The target was a DUF7768 domain-containing protein from Selenomonas, and the sequence used may be a single domain of it. The site was a largely helical surface flanked by loops, and the binder was a 113-residue nanobody, numbered here sequentially along its chain. All structures and changes in binding came from computation, not from measurement.

Target sequence: MNASFPIIYICSAYRNNPRVNIMRAREYCRFAVRRGCIPLAPHLLFPQFMSEEQDRELAIHMNFVLLRQCKELWAFGMEITEGMQMEIAKARSLCIPVRYYNTKCEEVVWG

Starting nanobody: QVQLQESGGGLVQAGGSLRLSCAASGNTSSISVMGWYRQAPGKEREFVAAISWRGSTDYADSVKGRFTISRDNAKNTVYLQMNSLKPEDTAVYYCASDDTKYWGQGTQVTVSS

A model of the two together, with the target as the first chain:
Amino acid sequence: MNASFPIIYICSAYRNNPRVNIMRAREYCRFAVRRGCIPLAPHLLFPQFMSEEQDRELAIHMNFVLLRQCKELWAFGMEITEGMQMEIAKARSLCIPVRYYNTKCEEVVWG
Amino acid sequence: QVQLQESGGGLVQAGGSLRLSCAASGNTSSISVMGWYRQAPGKEREFVAAISWRGSTDYADSVKGRFTISRDNAKNTVYLQMNSLKPEDTAVYYCASDDTKYWGQGTQVTVSS
Repeated sequence: MNASFPIIYICSAYRNNPRVNIMRAREYCRFAVRRGCIPLAPHLLFPQFMSEEQDRELAIHMNFVLLRQCKELWAFGMEITEGMQMEIAKARSLCIPVRYYNTKCEEVVWG
Repeated sequence: QVQLQESGGGLVQAGGSLRLSCAASGNTSSISVMGWYRQAPGKEREFVAAISWRGSTDYADSVKGRFTISRDNAKNTVYLQMNSLKPEDTAVYYCASDDTKYWGQGTQVTVSS
């Protein structure tokens, strides 16, 4: 089997309510897996060993390095946070397609 | 517009049990996470438990093993089974949806020693 599963950058809220947002992000990752993709969710990984207060700028840079390796960015949620806006803008500057989903993983169309 | 209605609060002795219910009505199709928060007198409102529409759960450490959150999708209702209640569980319990966008009016739980 060809193992070329597309890597998808999972973009969703984190900081304002990490407990619930981690729960949601895991579901978004499962959604990507069911669609035959490899989910990459740095906000599920980096907070385990990086401090939001001291490492935020570094974490943003590392997220952008990882985003370059992704085929698409999928943005989830009813609101686009400041952090999500930065990642979406970066994806667009890299000509990486952006898709939008609500919190139940239903695709929405934004003009 | 989502409307949340809590029920099941009351007075119970330490070691006892209560089951809270939260019925959601209105435009419920957008709700992905429902949860319970509580506020004791003189304290900040704190997280208790949450459940996603797919059934994933999370609990505050102070209630793990004693409280169970569950859902009935057909009734748009979420339950909080509270066992082995302690006086420090005394609080007003609030149901919330979409994290903290919609709140119920709260239901009082009082645990006597």

The target's helical residues at the site included R19, V20, M23, R24, E27, R30 and R34, with N17, T103 and K104 in the loops. The nanobody started with CDR1 against T103, K104, V20 and R24, CDR2 across R19, M23 and E27, and framework residue F47 resting on R19. Each variant was built on the best design so far, called the working design, and compared with it. Below, mutated positions are always the binder's, and the partners they touched are the target's.

The first variant was I31T/W53Y. In CDR1, I31 had made a backbone hydrogen bond to K104, while W53 of CDR2 lay against the same lysine. Once the pair was introduced, the predicted interaction weakened, and the starting sequence stayed the working design. The variant could not be placed reliably on the target. Both side chains had become smaller and more polar, which may have reduced support around K104, but their effects could not be separated.

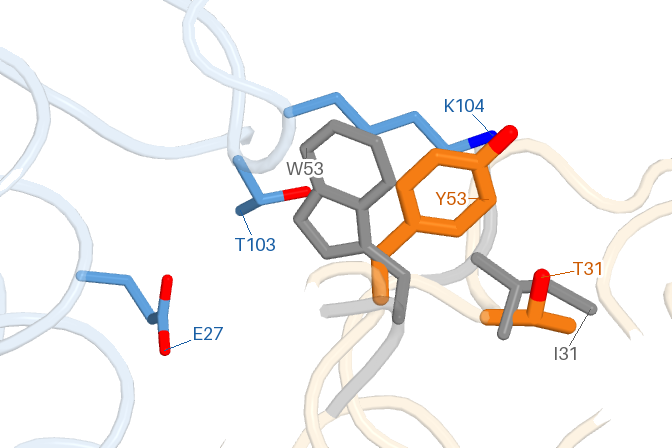
I31T/W53Y is shown with target residues E27, T103 and K104, with old side chains in gray, new ones in orange and the target's residues in blue. Throughout, dashed lines are the polar contacts of just the one model drawn; only those that persist from model to model count as bonds in the text.

The binder was next altered by S56Y/D99K. S56 in CDR2 had only grazed M23 and E27, and D99 in CDR3 had been at the fringe of N17, V20 and R24. The predicted grip loosened, and both mutations were dropped. No dependable binding arrangement emerged. A lysine near R24 could have been repelled, or the tyrosine could have been too bulky.

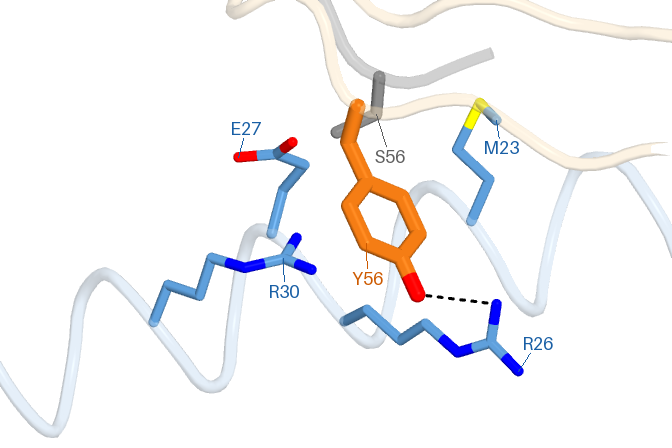
S56Y is shown with target residues M23, R26, E27 and R30.

S52K/R54K changed two CDR2 residues: S52 had hydrogen-bonded to E27, and R54 had sat near the like-charged R34. Set against the working design, this variant was a weaker predicted binder and was discarded. Its position on the target was uncertain. One possibility was that extra positive charge suited this arginine-rich surface poorly, despite the nearby E27.

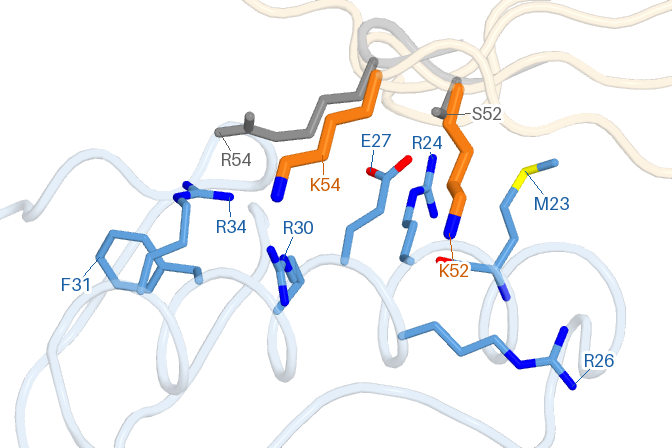
S52K/R54K is overlaid on the earlier design's pose, with target residues including R24, E27, R30 and R34.

S29T/S32L lay in CDR1, where the backbone of S29 had hydrogen-bonded to K104 and S32 had rested against T103. With these mutations, the computed interaction weakened, and neither was kept. The modelled complex was too uncertain to show which one mattered.

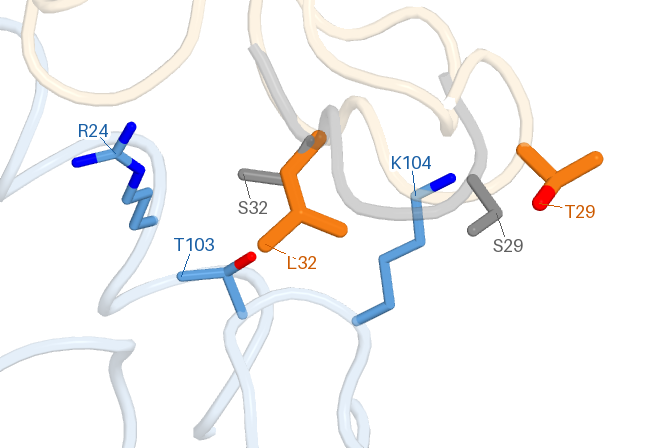
S29T/S32L is superimposed on the earlier design's pose, beside target residues R24, T103 and K104.

V33L lengthened a CDR1 side chain that had nestled against V20 and R24. The predicted grip stayed about as it was, and valine was retained. The leucine variant had no trustworthy placement, so there was no evidence that its extra carbon had filled any useful space.

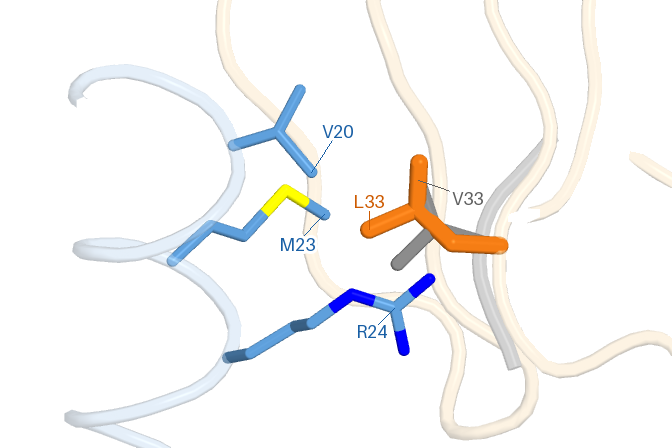
V33L is shown with target residues V20, M23 and R24.

D58S replaced a CDR2 aspartate that had formed a salt bridge with R19 and leaned on M23. The variant was expected to bind more weakly than the working design and was set aside. Its contacts could not be read with confidence, but a short, neutral serine cannot form a salt bridge, so losing the charge pair with R19 was the likely cost.

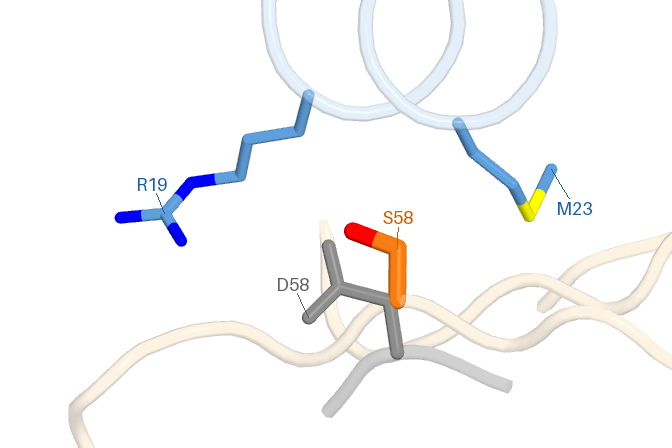
D58S is shown with target residues R19 and M23.

S32D/T100N combined changes in CDR1 and CDR3. S32 had touched T103, whereas T100 had no consistent partner. Once these were introduced, the predicted interaction strengthened, and the variant became the working design. D32 stayed against T103 and added a salt bridge to R24, while N100 only brushed N17. Elsewhere, the binder's S56 gained a hydrogen bond to E27, V33 lost touch with R24, and Y59 lost its backbone hydrogen bond to R19. The new charge pair was a plausible reason for the gain, although this variant did not isolate it.

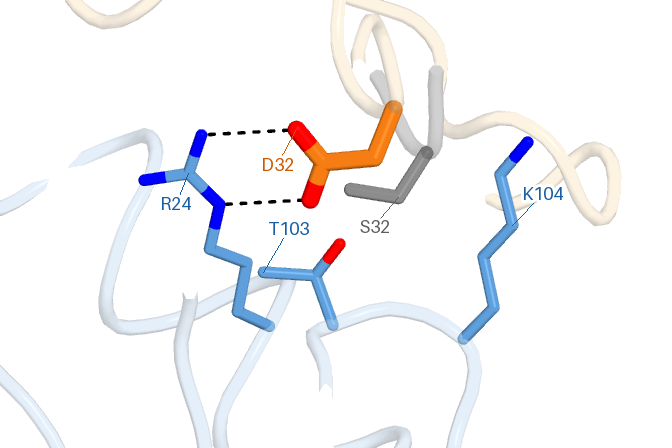
S32D is shown with target residues R24, T103 and K104.

The binder was then altered by A50P, at a CDR2 alanine that had sat against M23. Its computed grip loosened, so alanine stayed. Proline reached both V20 and M23, V33 picked up M23 and R24, and D32 hydrogen-bonded to T103, but D58 lost contact with M23. The added contacts did not explain the result. Proline's rigid ring and missing backbone NH may have strained the start of CDR2.

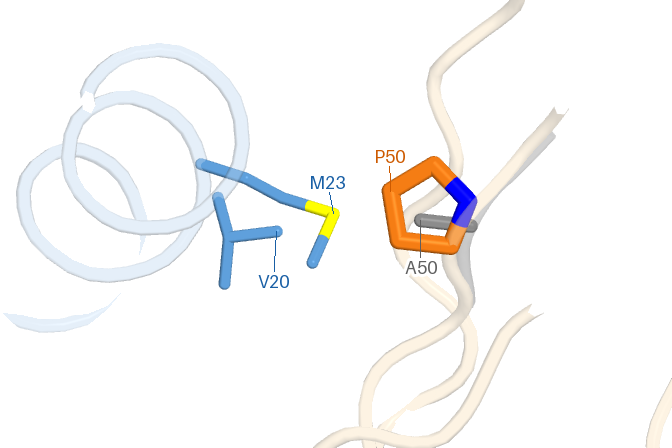
A50P is shown with target residues V20 and M23.

R54K was also tried alone, replacing an arginine that lay against E27 and close to R34. This variant was a stronger predicted binder than the working design and took its place. Lysine had the same neighbors and the same unfavorable charge near R34, so the contacts offered no explanation. The result did suggest that S52K had been the liability in the earlier pair, though the background had since changed.

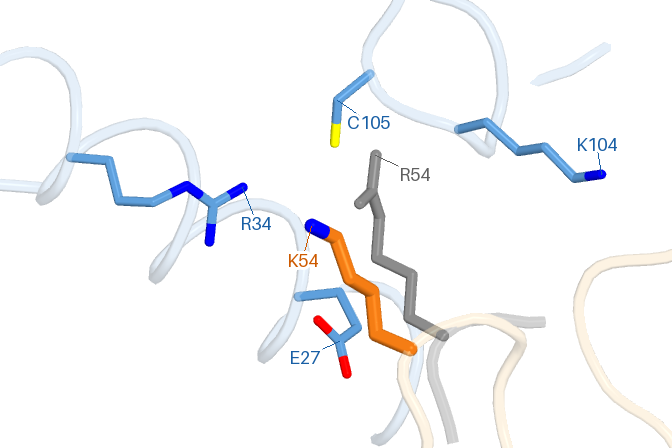
R54K is shown with target residues E27, R34, K104 and C105.

S52D replaced the serine that had hydrogen-bonded to E27. With it in place, the modelled interaction strengthened, and the mutation was carried forward. Yet D52 sat near the like-charged E27, and S56 lost its own hydrogen bond to that glutamate. These local changes did not account for the gain. Added negative charge may have suited the surrounding arginines, and the hydrogen bonds to E27 appeared dispensable.

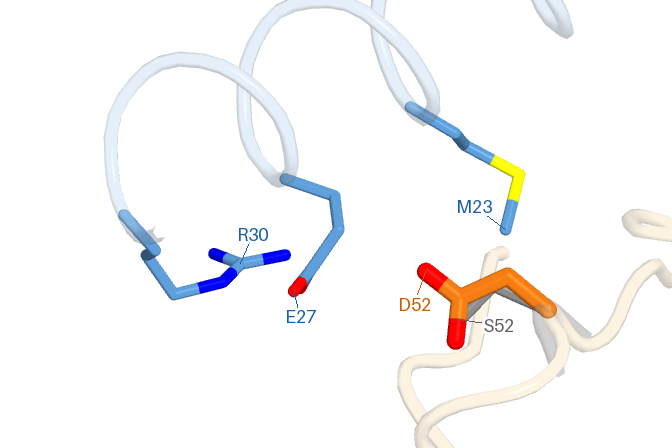
S52D is shown with target residues M23, E27 and R30.

N100F put an aromatic ring in place of the CDR3 asparagine that had just skimmed N17. The predicted grip loosened greatly, and asparagine was kept. F100 made fuller contact with N17, and salt bridges appeared from the binder's K54 to E27 and from its D98 to R24. However, a D99 salt bridge to R24 and an S56 hydrogen bond to R30, both present in the working design by then, disappeared. The ring probably shifted the interface, trading these interactions for less useful ones.

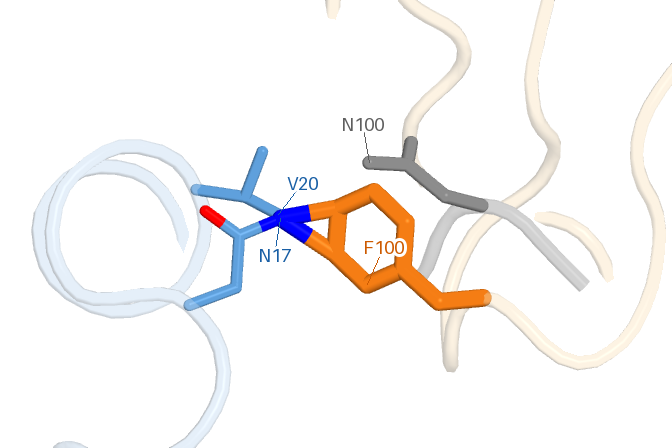
N100F is shown with target residues N17 and V20.

In S30N/D52I, the old CDR1 serine had lightly touched T103 and K104, and the old aspartate had been next to E27. The variant was predicted to be a stronger binder and became the working design. N30 made only glancing contact with M78 and T103, while I52 settled against M23, R24 and E27. Isoleucine probably helped by removing the local repulsion and covering the methionine and the aliphatic stems of the charged residues, though N30 may have contributed.

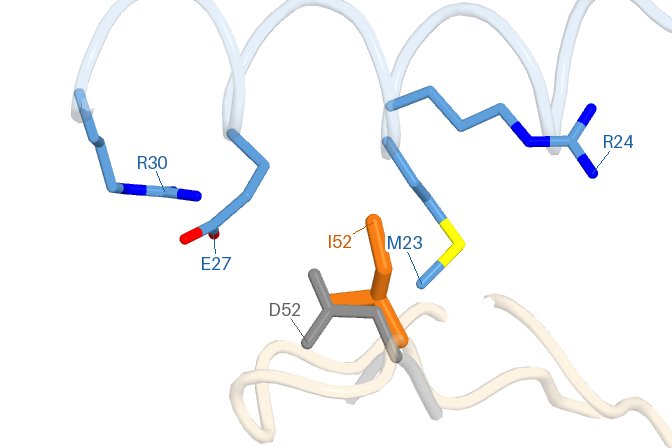
D52I is shown with target residues M23, R24, E27 and R30.

D32N exchanged the aspartate that paired with R24 and rested on T103 for a neutral residue of similar shape. Once it was introduced, the predicted interaction weakened sharply, and aspartate was retained. N32 still hydrogen-bonded to R24, stayed against T103 and bonded to that residue's backbone. Even so, I31 lost its backbone hydrogen bond to K104, and I52 lost contact with R24. This single change was the clearest evidence that the negative charge at position 32 mattered.

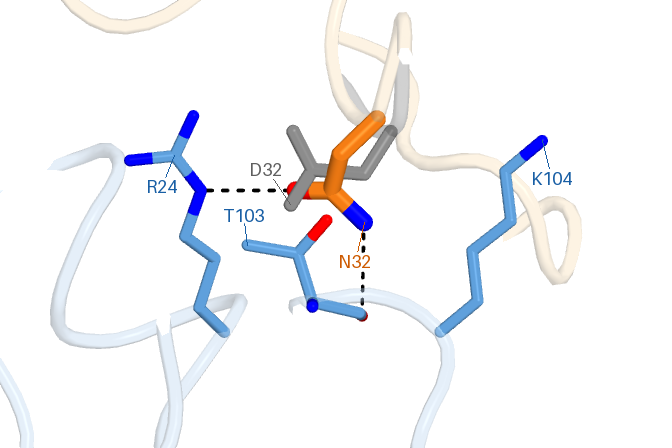
D32N is shown with target residues R24, T103 and K104.

The binder was altered by A50W, again at the alanine facing M23. Its expected grip was much loosened, and the mutation was rejected. Tryptophan touched V20 as well as M23, while S56 lost its hydrogen bond to R30. Since proline had also reached V20 and fared worse, this position seemed to offer little room for more than a methyl group.

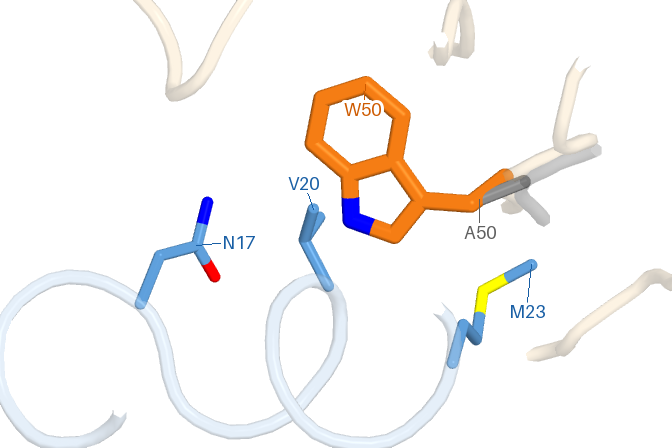
A50W is shown with target residues N17, V20 and M23.

S56T added a methyl group to the serine that hydrogen-bonded to R30. Compared with the working design, it was a weaker computed binder and was not adopted. T56 kept only faint contact with M23, E27 and R30. Branching may have turned the hydroxyl away from the arginine, and a tight fit here would also be consistent with the earlier tyrosine-containing variant.

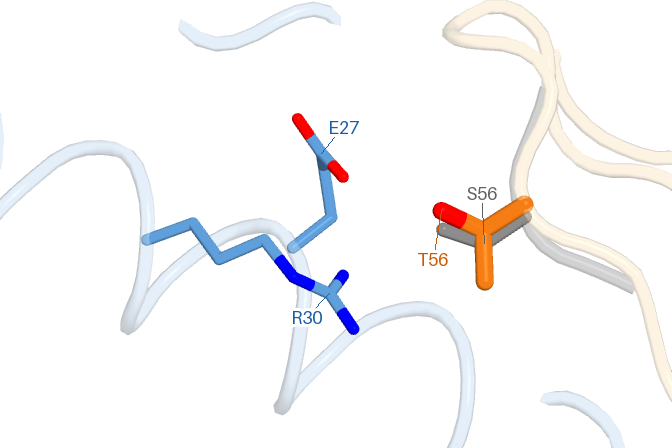
S56T is shown with target residues E27 and R30.

D32S/I52F replaced the aspartate that engaged R24 and T103, along with the isoleucine lying over M23, R24 and E27. With both changes, the predicted interaction weakened greatly, and the working design stood. No reliable complex was obtained. Given the D32N result, losing the charge could have been enough, so phenylalanine could not be judged separately.

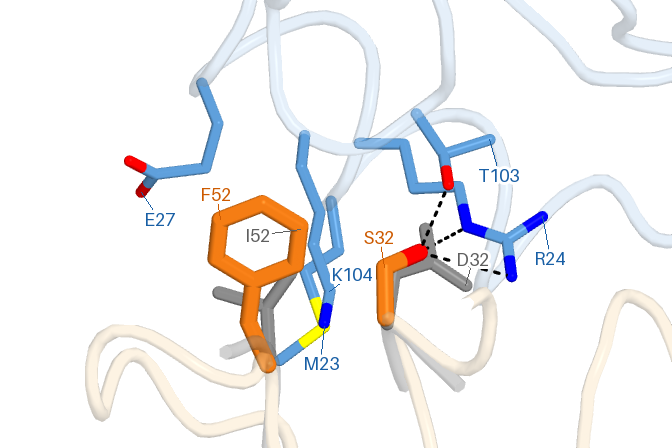
D32S/I52F is shown with target residues M23, R24, E27, T103 and K104.

The best design overall came from the S30N/D52I step and differed from the start by S30N/S32D/S52I/R54K/T100N. It was predicted to bind far better than the starting nanobody, with a confidently modelled interface.

Final nanobody: QVQLQESGGGLVQAGGSLRLSCAASGNTSNIDVMGWYRQAPGKEREFVAAIIWKGSTDYADSVKGRFTISRDNAKNTVYLQMNSLKPEDTAVYYCASDDNKYWGQGTQVTVSS

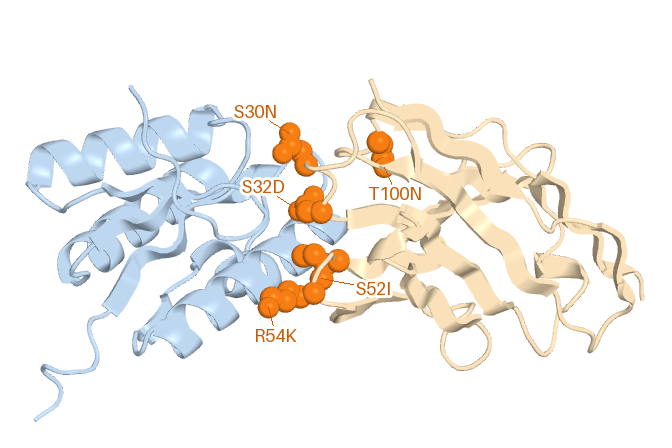
The final complex is shown with the target in pale blue, the binder in pale orange and the side chains that differ from the start as orange spheres.

The predictions favored a binder that met the target's arginines with acidic side chains: D32 and D99 at R24, and D58 at R19, with the firmest evidence at position 32. They also favored an unbranched serine at 56 to hydrogen-bond with R30, and compact hydrophobic residues over V20 and M23, namely V33, A50 and I52. In the final model, the backbones of S29 and I31 and the ring of W53 held the T103–K104 loop, while F47 covered R19. Lysine was preferred to arginine at 54, though it remained near R34. The changes to avoid, by these predictions, were neutralizing position 32 or 58, enlarging 50 or 56, placing phenylalanine at 100 and, less certainly, adding positive charge at 52 or 99.